Engineer: A phenylalanine on a loop of the target, bacterial 6,7-dimethyl-8-ribityllumazine synthase, marks this site, with our nanobody's CDR3 gathered around it.

The target is: MIETFEGDHNAKGLRFGVVVSRFNDFITSNLLTGALEGFKESGVEETDLKILKVPGAFEIPQAAKKLCSTESFDAIVCLGAVIRGDTPHFDYICAETSRGIGQVGLDFNIPVLFGVLTTENLEQAVARSGSGSSNKGREAALAAVEMATMYKKL

The starting nanobody is: QVQLVESGGGVVQPGRSLRLSCAASGSISSISMVGWYRQAPGKQRELVASIDIGTGSLNYADSVKGRFTISRDNSKNTMYLQMNSLKPEDTAVYYCYAITKAPYGYGVNKYYKYWGQGTQVTVSS

Analyst: That is target F23, numbering each chain sequentially rather than by an antibody scheme. Every structure and change in binding here is computed, not measured.

Engineer: What do the nanobody swaps D52Q, Y111Q and Y112W do?

Analyst: Predicted affinity decreases sharply. Binder Y111 in CDR3 had rested against target F26, I83 and L122, its backbone hydrogen-bonding to N24. The variant has no reliable pose. Losing that ring may matter, but the swaps come together.

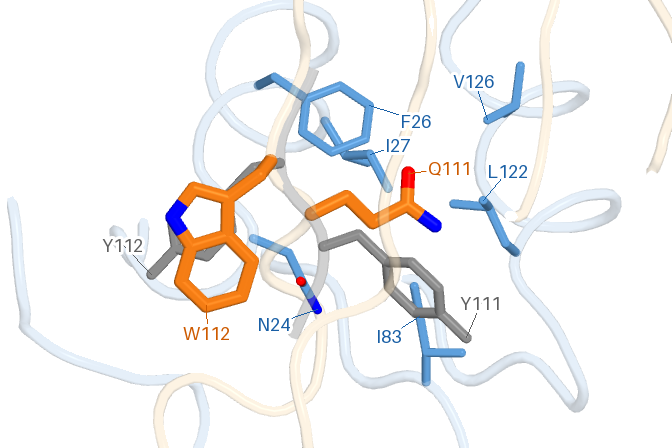
Y111Q and Y112W, overlaid on the earlier pose near target F26, I83 and L122, with old side chains gray, new ones orange and target residues blue. Only one of the repeated predictions is pictured each time, with dashes for its possible hydrogen bonds; the description keeps to bonds found in a majority of the models.

Engineer: And S32N, M33F and K113Y?

Analyst: That variant is inferior by the score. In CDR1, N32 settles against target L122, and F33 keeps methionine's contacts with L122, E123 and V126. Binder Y113 adds target D25, but Y111 loses F26, which may offset the gains.

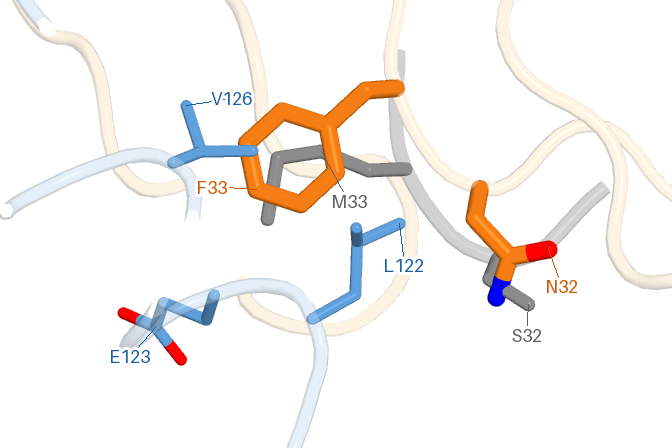
M33F and S32N beside target L122, E123 and V126.

Engineer: How about G107I, N109S and K110V in CDR3?

Analyst: They come out far behind in the prediction. Binder G107 and N109 had hydrogen-bonded backbone to backbone with target G85 and I83, while K110 lay against F23. No dependable pose remains; a branched side chain at 107 could disturb such close pairing.

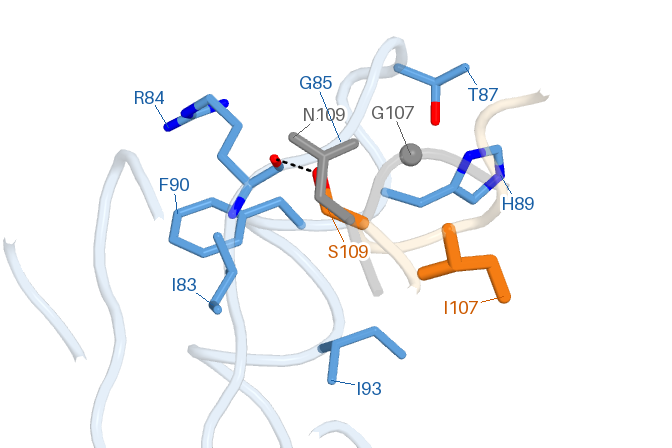
N109S and G107I near target I83, R84, G85 and T87.

Engineer: What happens with S57N, G107R and Y112D?

Analyst: The variant is much inferior by the score, and its placement is uncertain. Binder S57 and Y112 had only grazed the target, so I suspect G107, whose backbone bonded to target G85 and T87. Arginine may not fit there.

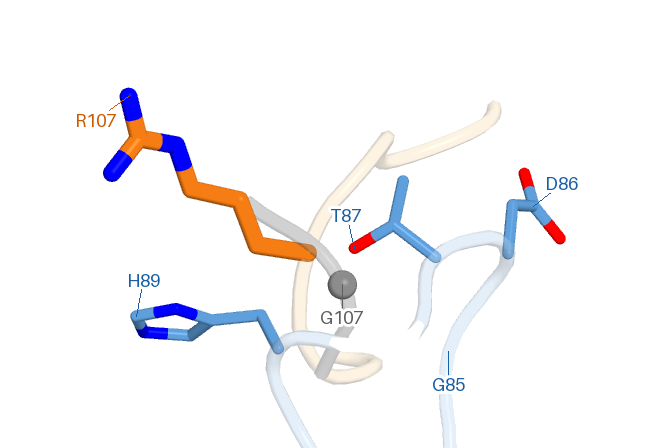
G107R beside target G85, D86, T87 and H89.

Engineer: Take G107W, V108L and Y111W.

Analyst: Predicted affinity decreases greatly. Binder V108 had nestled among target F23, V82, H89 and F90. Both its flanking swaps introduce tryptophan, so crowding is plausible, but without a trustworthy pose I cannot single out any swap.

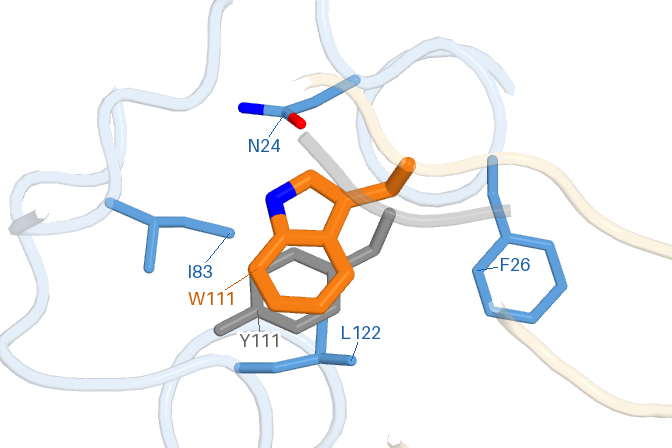
Y111W near target N24, F26, I83 and L122.

Engineer: What about T55D, S57A and Y111N?

Analyst: The prediction puts this variant well behind, with no clear docking. Binder T55 and S57 in CDR2 had brushed target E123, which aspartate could repel. Asparagine at 111 also offers little to the hydrophobic patch tyrosine covered.

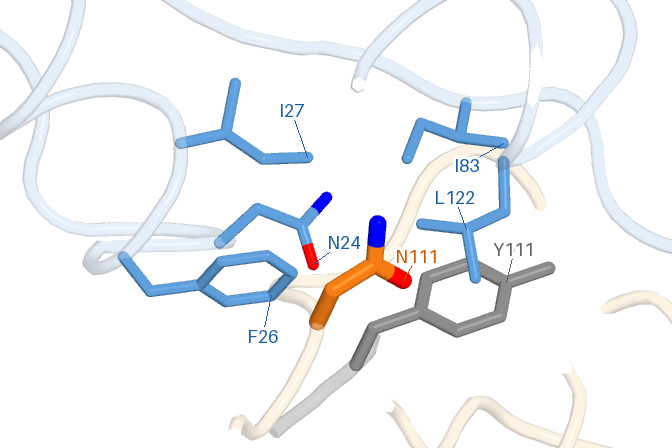
Y111N, overlaid on the earlier pose near target F26, I83 and L122.

Engineer: And I99L, N109M and Y111W?

Analyst: By the score, it is far inferior. Binder I99 had leaned on target F26 and L122, and the N109 side chain had bonded to R84's backbone. The new contacts cannot be trusted. Y111W recurs, hinting that being aromatic is not enough.

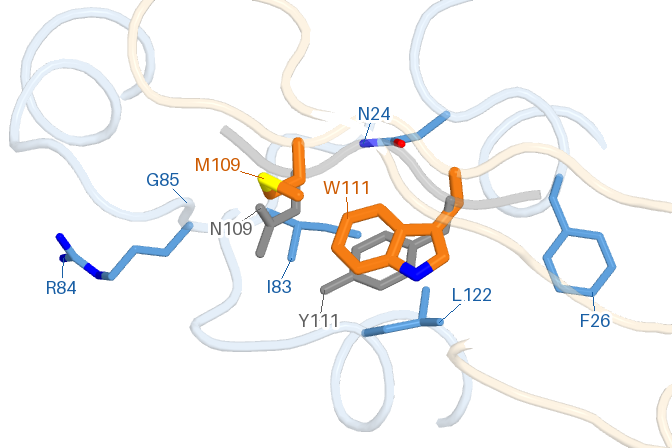
N109M and Y111W near target F26, I83, R84 and L122.

Engineer: How do D52K, Y104L, V108M and K110F fare?

Analyst: Predicted affinity decreases, although binder K52 turns a like-charge encounter with target E123 into a salt bridge. Binder F110 keeps target F23, but L104 leaves it and M108 trades it for I93. Binder N109 also loses its bond to N24, and M33 its contact with L122. These losses may outweigh the bridge.

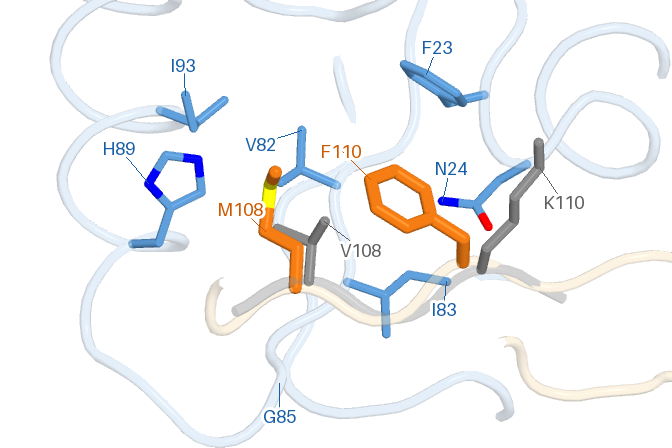
V108M and K110F among target F23, V82, H89 and I93.

Engineer: What of D52S, S57G, Y106R and G107Y?

Analyst: They fall far behind in the prediction, with no convincing pose. Binder Y106 had only skimmed target T87 and H89. Again a large residue replaces G107, plausibly disrupting its backbone bonds.

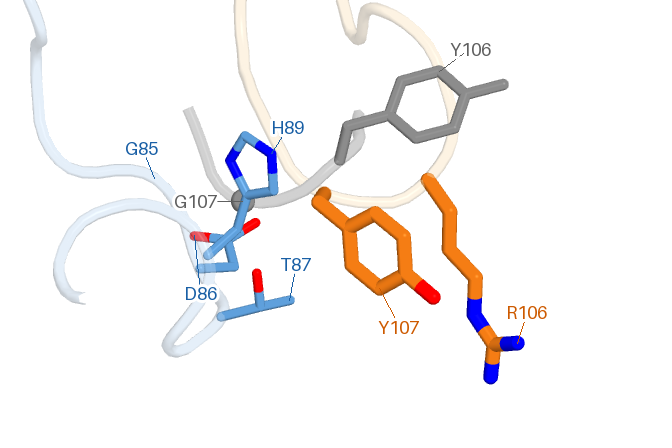
G107Y and Y106R near target G85, D86, T87 and H89.

Engineer: Consider I28V, D52F, G54K and Y97F.

Analyst: Predicted affinity increases, and this becomes the working design. Binder F52 removes the negative charge beside target E123 and spreads across L122, E123 and V126. Binder S57 gains a hydrogen bond to E123, though M33 loses E123 and Y111 loses F26. The other swapped positions make no lasting contact, so F52 is the likeliest contributor, without proof.

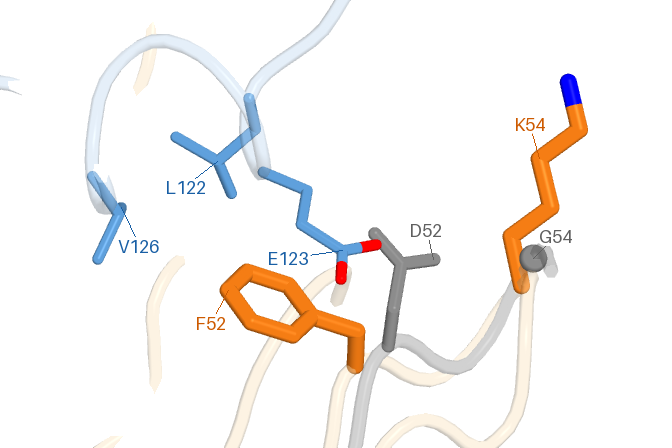
D52F and G54K near target L122, E123 and V126.

Engineer: From there, what do F52K, V108D and Y111Q give?

Analyst: The variant is markedly inferior by the score and finds no reliable pose. Each swap replaces a hydrophobic contact with a polar or charged group. Burying aspartate among target F23, V82 and F90 would probably be costly.

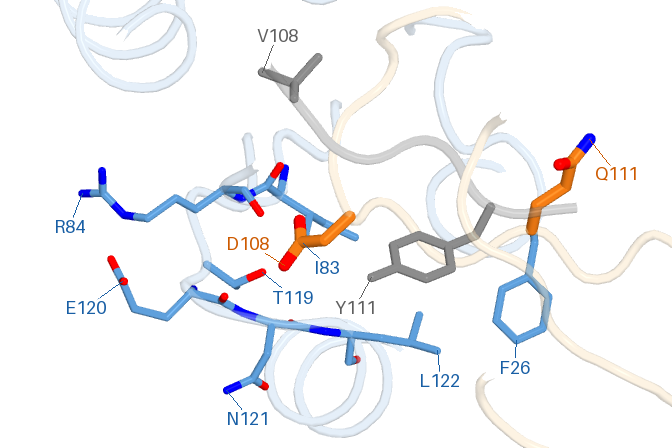
V108D and Y111Q, overlaid on the earlier pose near target F26, I83 and L122.

Engineer: And K101R, V108L and N109G?

Analyst: These come out ahead in the prediction and enter the working design. Binder L108 keeps valine's partners, perhaps filling the space better, so leucine need not explain the earlier setback. Binder G109 gives up the side-chain bond to target R84 but retains backbone bonds to N24 and I83. Binder R101 edges toward target D86 and Y111 regains F26, while G107 loses its bond to G85.

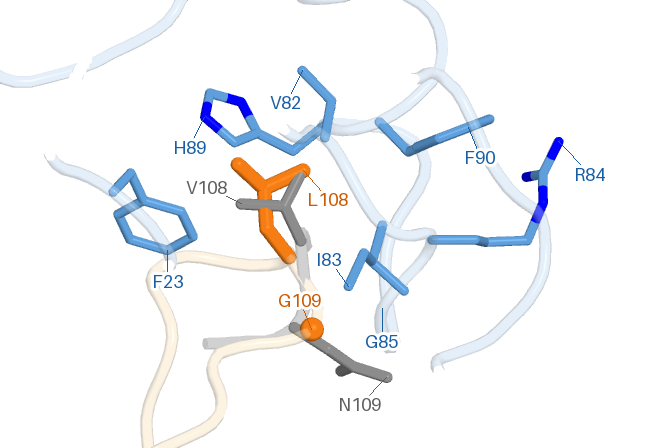
V108L and N109G among target F23, V82, I83 and F90.

Engineer: What follows from S32A, M33Q and Y104D?

Analyst: This variant is superior by the score, so it becomes the working design. Binder A32 grazes target L122 as serine did, Q33 touches V126 more lightly than methionine, and position 104 has no stable contact before or after. The contacts do not explain the gain.

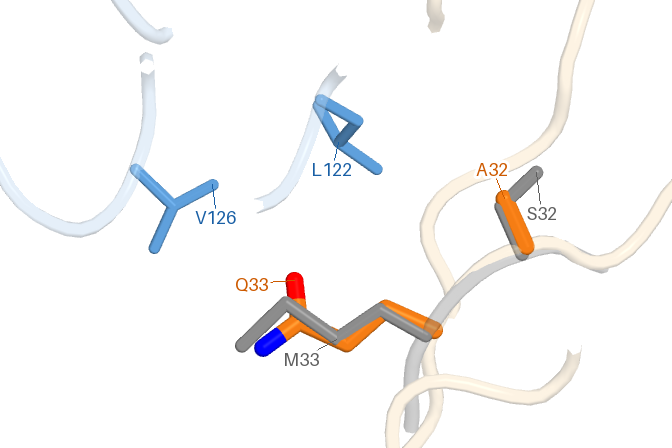
M33Q and S32A beside target L122 and V126.

Engineer: How about I99K, G105V and G107S?

Analyst: Predicted affinity decreases steeply. Binder K99 still meets target F26 and L122, but brings a charge to that greasy patch. V105 loses glycine's light touch on target F23, and S107 no longer brushes T87, H89 or F90. Replacing the glycines may also strain the loop.

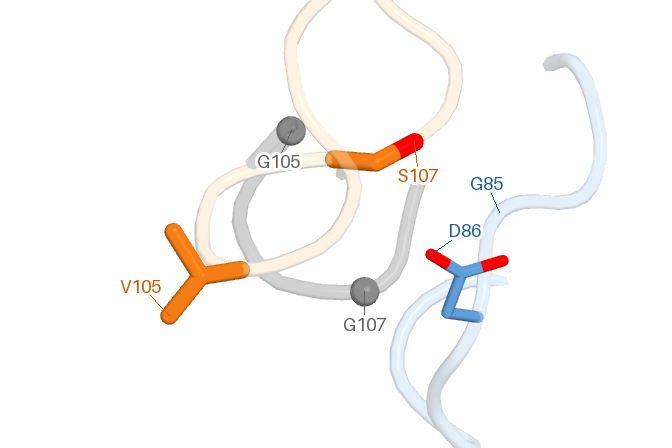
G107S and G105V near target G85 and D86, with the old binder overlaid on the new pose.

Engineer: And F52D, G105S and G109N?

Analyst: The prediction leaves them far behind. Binder D52 gives up the ring's packing and again sets a negative charge beside target E123, while T55 loses its bond there. S105 slips off target F23. Binder N109 recovers R84 but loses N24, and new contacts from D104 and Y106 apparently cannot compensate.

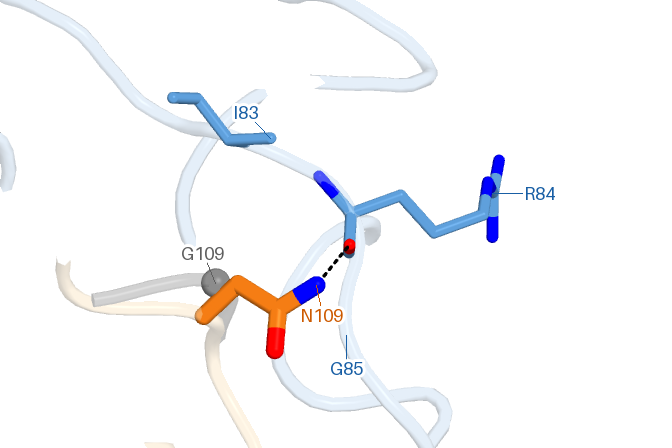
G109N beside target I83, R84 and G85.

Engineer: Which design is best overall?

Analyst: The working design, carrying I28V, S32A, M33Q, D52F, G54K, Y97F, K101R, Y104D, V108L and N109G. It is far ahead of the start in the prediction, with a confidently modelled interface.

Its sequence is: QVQLVESGGGVVQPGRSLRLSCAASGSVSSIAQVGWYRQAPGKQRELVASIFIKTGSLNYADSVKGRFTISRDNSKNTMYLQMNSLKPEDTAVYYCFAITRAPDGYGLGKYYKYWGQGTQVTVSS

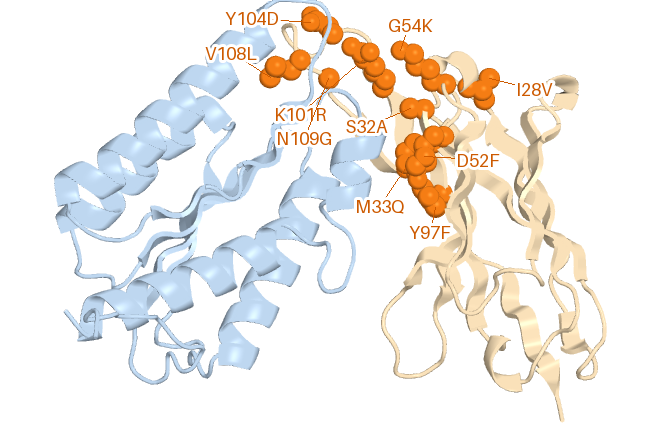
The final complex, target pale blue and binder pale orange, with side chains that differ from the start as orange spheres.

Engineer: So what does this target want?

Analyst: The predictions favor hydrophobic packing held in place by backbone hydrogen bonds. Binder L108 fits among target F23, V82, H89 and F90, while I99 and Y111 cover F26 and L122. Binder K110 and K113 lie against target F23 and F26, and G109 bonds to N24 and I83 without needing a side chain. At the target's L122, E123 and V126, they favor phenylalanine at binder 52, with the hydroxyls of T55 and S57 bonding to E123. Binder R101 adds a salt bridge to target D86.

They disfavor an acid at 52, charge at 99 or 108, and replacing G105, G107 or Y111. Since swaps always came in groups, each preference remains an inference.